Researcher: The target is a bacterial carrier domain-containing protein: MDAALVQTTLVEVLQNIQATSELECPPLGGATKPIEELPKFDSKIWPVAIGMLGAKLGISIANDVNIFRQDDSSIALTIDEIVAKVVALVEAQAVVEPKQASAQ

The starting nanobody, numbered sequentially along its chain, is: QVQLQESGGGLVQAGGSLRLSCAASGFTSRPFADGWYRQAPGKEREFVAWILSDGSTNYADSVKGRFTISRDNAKNTVYLQMNSLKPEDTAVYYCARLTFAGGEYYLYWGQGTQVTVSS

Modeller: All structures and outcomes here are model predictions, untested by experiment.

Researcher: After F32L in the binder, does predicted binding go down?

Modeller: Yes, it goes down. F32, in CDR1, rests against target I17, T20, S21 and I45, and with leucine the binder has no reliable pose. A smaller, nonaromatic side chain probably covers this helical patch less well. The starting design remains the parent.

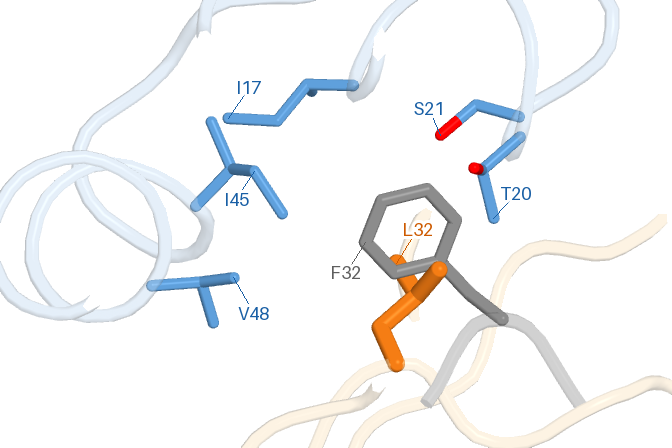
F32L beside target I17, T20, S21 and I45, with the old side chain gray, the new one orange and target residues blue. Here and below, any dashes link polar atoms that lie close in one sampled model; the text goes by what most predictions agree on, which may be fewer bonds.

Researcher: How does E104D stack up against the parent?

Modeller: Roughly level in predicted binding. Either acid at this CDR3 position forms a salt bridge with target K40 while lying near the like charge of target D42. The pose shifts, however. Binder F47 and L52 gain contacts with target N63 and G51, respectively, while binder F32, W50 and N58 lose theirs with target I17, V48 and M52. These may offset one another, and E104 stays.

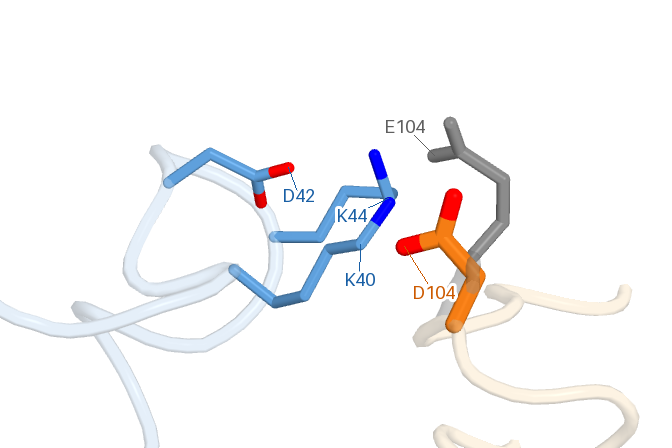
E104D with target K40, D42 and K44.

Researcher: Is modelled binding lower or higher after W50F+N58Y?

Modeller: Higher, and this mutant becomes the parent. Both changes lie in CDR2. F50 keeps the tryptophan's contact with target V48 and adds G51. Where N58 lay against target M52 and A55, Y58 meets M52 and K56. An aromatic ring could suit the long carbon chains of methionine and lysine, but this mutant cannot assign the credit to either change.

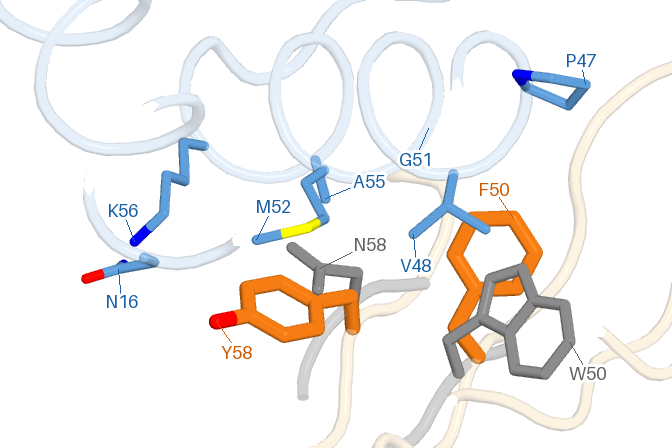
W50F+N58Y with target V48, G51, M52, A55 and K56.

Researcher: Is F32Y+Y58R expected to enhance or reduce affinity?

Modeller: It is expected to reduce it greatly. In the parent, F32 covers target I17, T20, S21 and I45, and Y58 covers target M52 and K56. The mutant cannot be placed with confidence. Burying a new hydroxyl at binder position 32 might be costly, as might bringing a positive arginine near target K56, but the effects are not separable. Neither change is kept.

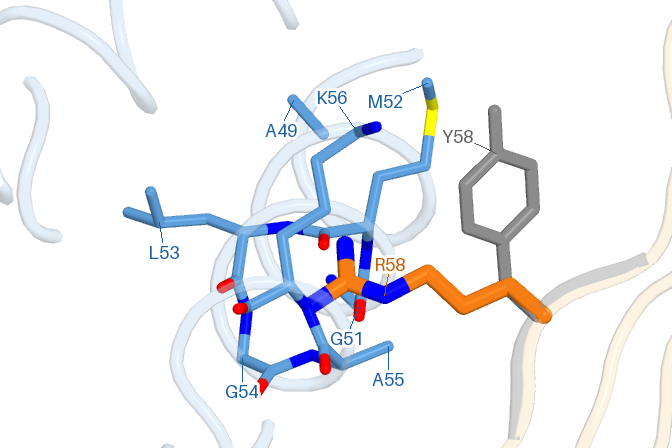
Y58R laid onto the parent's pose, near target M52, A55 and K56.

Researcher: Does predicted binding fall with D54Q+G103D?

Modeller: No, it stays level. D54 in CDR2 has no consistent partner, and glutamine only grazes target N16 and T20. In CDR3, residue 103 hydrogen bonds to target K40 through its backbone, which aspartate does just as glycine did. The added negative charge makes no salt bridge, and the parent is unchanged.

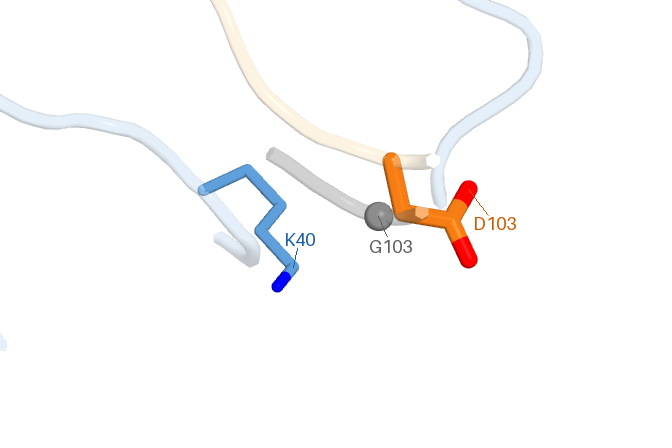
G103D next to target K40.

Researcher: Where does F50I+Y58N stand against the parent on binding?

Modeller: Behind it, by prediction. It removes both the ring that meets target V48 and G51 and the ring that meets target M52 and K56, and no dependable pose emerges. The starting design also had N58, but with tryptophan at 50, so CDR2 may need aromatic surface in at least one of these places. The parent keeps F50 and Y58.

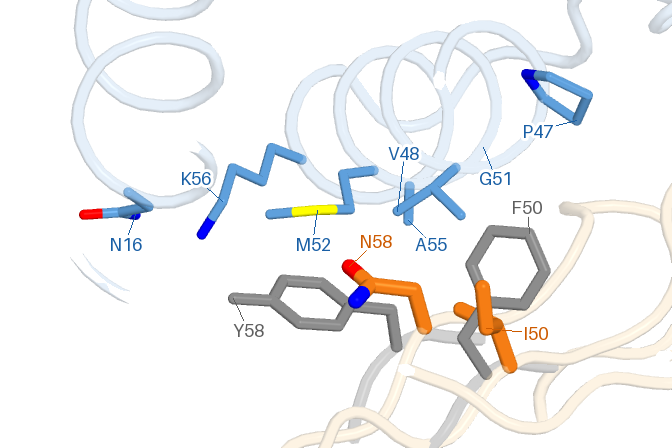
F50I+Y58N with target V48, G51, M52 and K56.

Researcher: Does L98V leave computed binding lower or higher?

Modeller: Higher, so V98 is carried forward. L98 in CDR3 presses against target K44 and I45, whereas the shorter valine only brushes those residues and V48. Lighter contact does not itself explain the gain. Perhaps valine leaves neighbouring side chains more room to settle against the target.

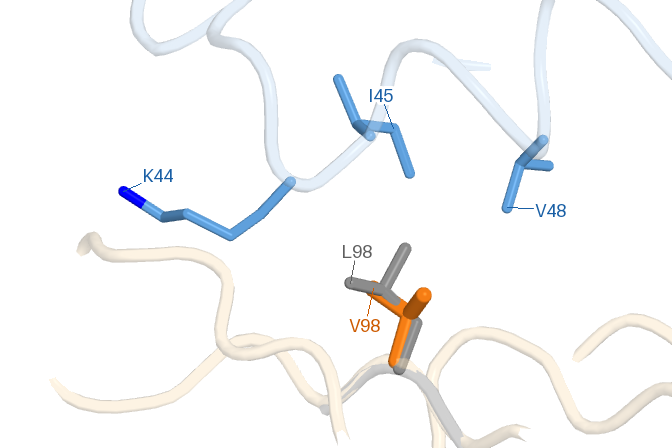
L98V with target K44, I45 and V48.

Researcher: Should we expect Y106D to raise or lower affinity?

Modeller: It is expected to do neither. Tyrosine and aspartate at this CDR3 position both make only glancing contact with target K44, so the acid gains no salt bridge. Binder Y37, in the framework, picks up a hydrogen bond to the backbone of target P47, without evident benefit. Y106 stays.

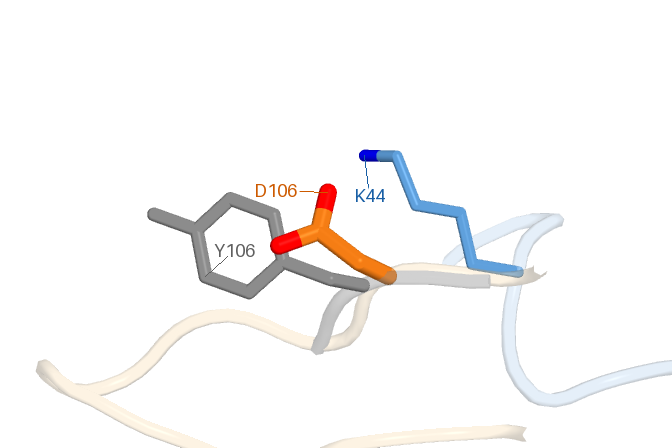
Y106D beside target K44.

Researcher: After F100Y, does modelled binding weaken?

Modeller: Yes, it weakens. F100 in CDR3 sits against target S21 and L23, and tyrosine retains only L23. Binder F50 also loses touch with target G51. The extra hydroxyl may be hard to accommodate beside the nonpolar leucine, nudging the ring out of place. The parent keeps F100.

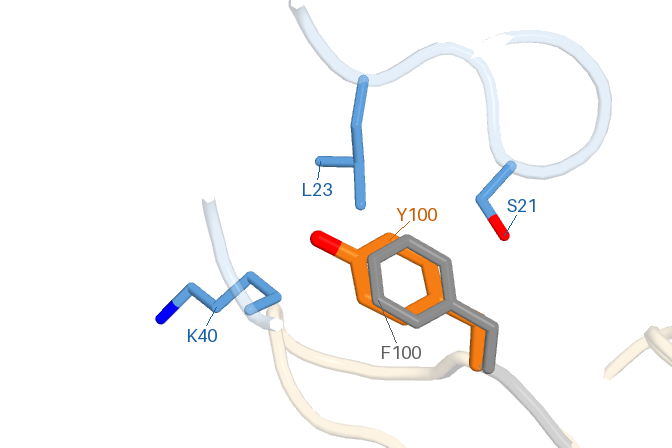
F100Y with target S21, L23 and K40.

Researcher: How does F32W compare with the parent?

Modeller: It comes out ahead in predicted binding and becomes the new parent. Before the change, F32 contacts target I17, T20 and I45. Tryptophan keeps these, reaches target V48 and hydrogen bonds to target S21. Binder Y37 also gains a hydrogen bond to the backbone of target P47. The indole seems well matched to a largely nonpolar patch containing a serine, since it offers both a broader face and an NH donor.

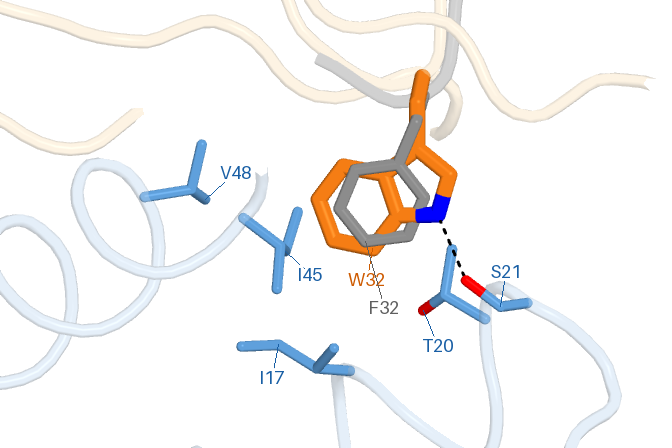
F32W with target I17, T20, S21, I45 and V48.

Researcher: Is predicted binding lower or higher with G103Y?

Modeller: Neither; it is essentially the same. The backbone hydrogen bond to target K40 persists, and the new ring leans on target L23 with no clear payoff. As glycine, aspartate and tyrosine all make that bond, the backbone seems to matter more here than the side chain. G103 stays.

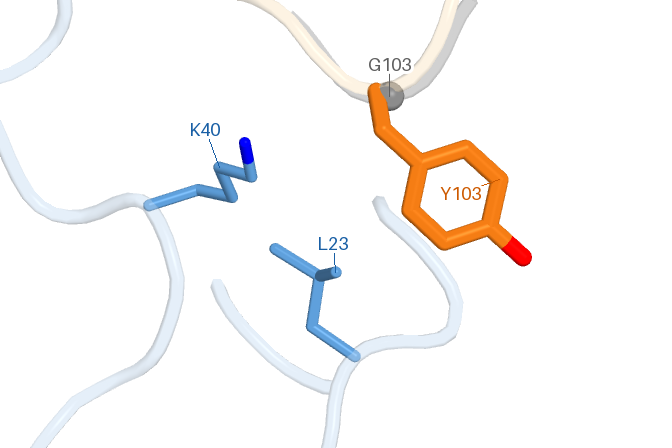
G103Y with target L23 and K40.

Researcher: Is F50W expected to be affinity-enhancing or affinity-reducing?

Modeller: It is expected to be enhancing, and the parent takes back the starting tryptophan. F50 touches target P47, V48 and G51. W50 gives up G51 but keeps the others and hydrogen bonds to the backbone of P47, which a phenylalanine side chain cannot do. That may outweigh the loss of a backbone hydrogen bond between binder R45 and target N63. It also suggests that N58Y drove the gain from W50F+N58Y, although the surrounding sequence has changed since then.

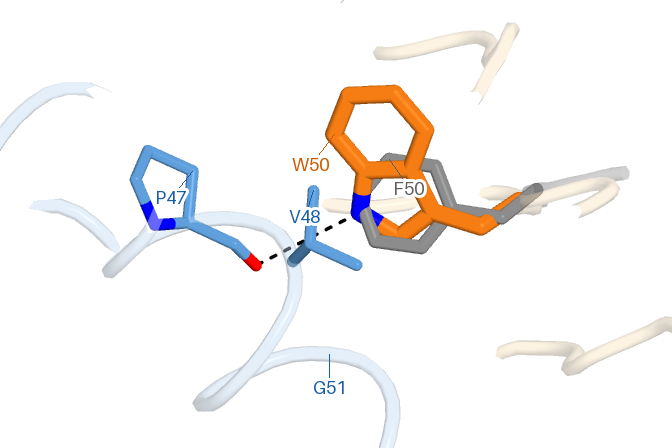
F50W with target P47, V48 and G51.

Researcher: Does computed binding drop after Y105L?

Modeller: Yes, it drops sharply. Y105 in CDR3 hydrogen bonds to target S21 and lies against target K40, K44 and I45. Leucine holds on to only K44 and I45. Binder F100 also comes away from target S21 and L23, although binder W32 gains packing against that serine. The tyrosine probably both anchors the loop and supports its neighbours, and it is kept.

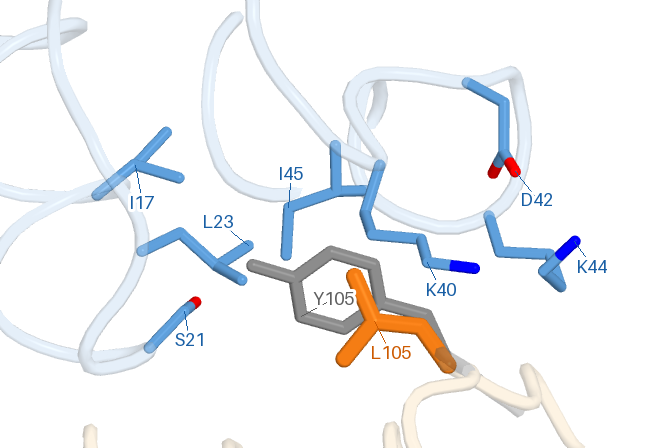
Y105L with target S21, L23, K40, K44 and I45.

Researcher: How does Y58F measure up to the parent?

Modeller: About level in modelled binding. Both rings rest on target M52, A55 and K56, so the hydroxyl appears dispensable at this position and the aromatic surface probably does the work. With no advantage in switching, Y58 stays.

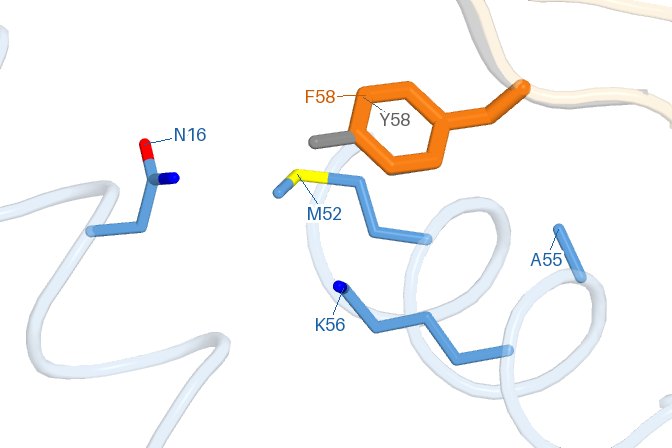
Y58F with target M52, A55 and K56.

Researcher: With Y105T, is predicted binding lower or higher?

Modeller: Lower. Threonine still touches target K44 and I45 but loses K40 and the hydrogen bond to S21, presumably because its hydroxyl lacks tyrosine's reach. Binder E104 loses its salt bridge to target K40, and binder Y58 and F100 lose target K56 and L23, respectively. New contacts from binder W32 and D54 to target T20, and from binder F100 to target I45, apparently do not compensate. Y105 remains.

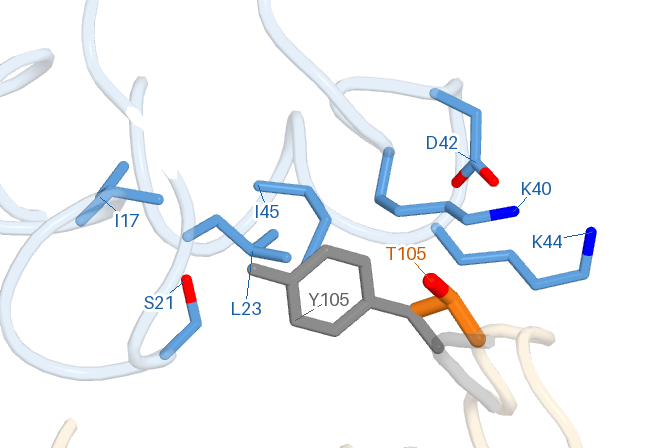
Y105T with target S21, L23, K40, K44 and I45.

Researcher: Would L107I be expected to strengthen or weaken affinity?

Modeller: Neither is expected. L107 in CDR3 contacts target K44, and isoleucine keeps that contact while adding target P47. These similarly sized nonpolar side chains seem interchangeable here, despite the added contact. The parent retains L107.

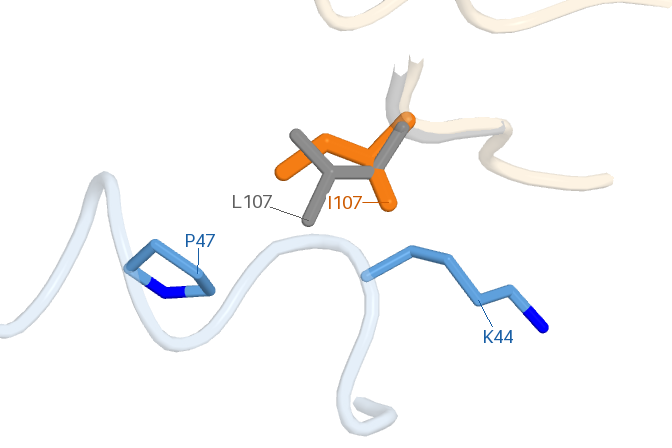
L107I with target K44 and P47.

Researcher: After A33W+Y105I, does predicted binding go down?

Modeller: Yes, by a large margin. A33 in CDR1 only skims target V48, while Y105 hydrogen bonds to target S21 and contacts K40, K44 and I45. With both replaced, there is no trustworthy pose to inspect. Losing the tyrosine probably hurts, as it does in Y105L and Y105T, and a bulky W33 may crowd the interface, though its share is unknown. Neither change is kept.

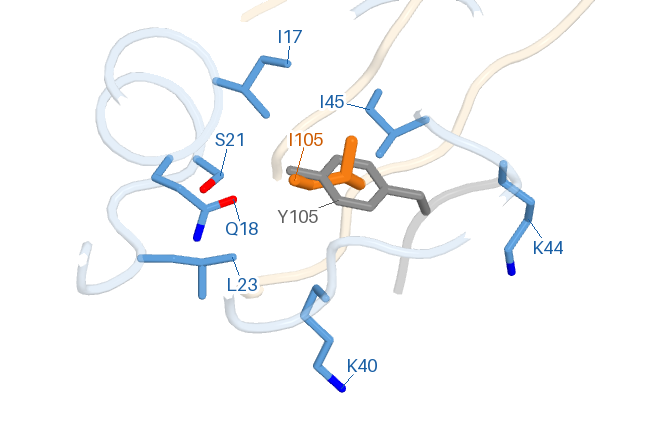
Y105I with target S21, K40, K44 and I45.

Researcher: Which design is best overall?

Modeller: The current parent, which differs from the start by F32W+N58Y+L98V. It is predicted to bind far better than the start, and its interface is modelled with confidence. Its sequence is: QVQLQESGGGLVQAGGSLRLSCAASGFTSRPWADGWYRQAPGKEREFVAWILSDGSTYYADSVKGRFTISRDNAKNTVYLQMNSLKPEDTAVYYCARVTFAGGEYYLYWGQGTQVTVSS

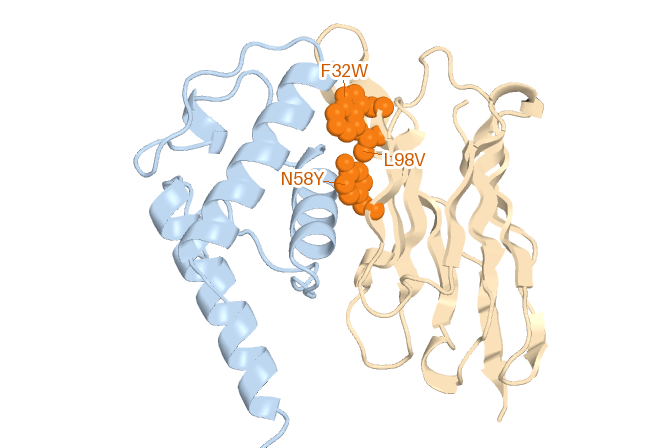
The whole final complex, with the target pale blue, the binder pale orange and the side chains that differ from the start as orange spheres.

Researcher: What does this target want from a binder?

Modeller: The predictions favor aromatic side chains in all three CDRs, several of which combine packing with a hydrogen bond. Tryptophan at binder position 32 covers target I17, T20, I45 and V48 and bonds to S21. Tryptophan at binder position 50 covers target P47 and V48 and bonds to the P47 backbone. Tyrosine at binder position 105 spans target K40, K44 and I45 and also bonds to S21.

Binder position 58 accepts tyrosine or phenylalanine against target M52, A55 and K56, whereas binder position 100 prefers phenylalanine beside target L23. Valine is favored over leucine at binder position 98. Target K40 is engaged by either acid at binder position 104 and by the backbone at 103, and binder positions 54, 103, 106 and 107 tolerate the changes tried.

In the binder, the predictions argue against leucine at 32, a hydroxyl on the ring at 100 and smaller, nonaromatic residues at 105. They also disfavor F32Y+Y58R, F50I+Y58N and A33W+Y105I, although those changes are judged only in pairs.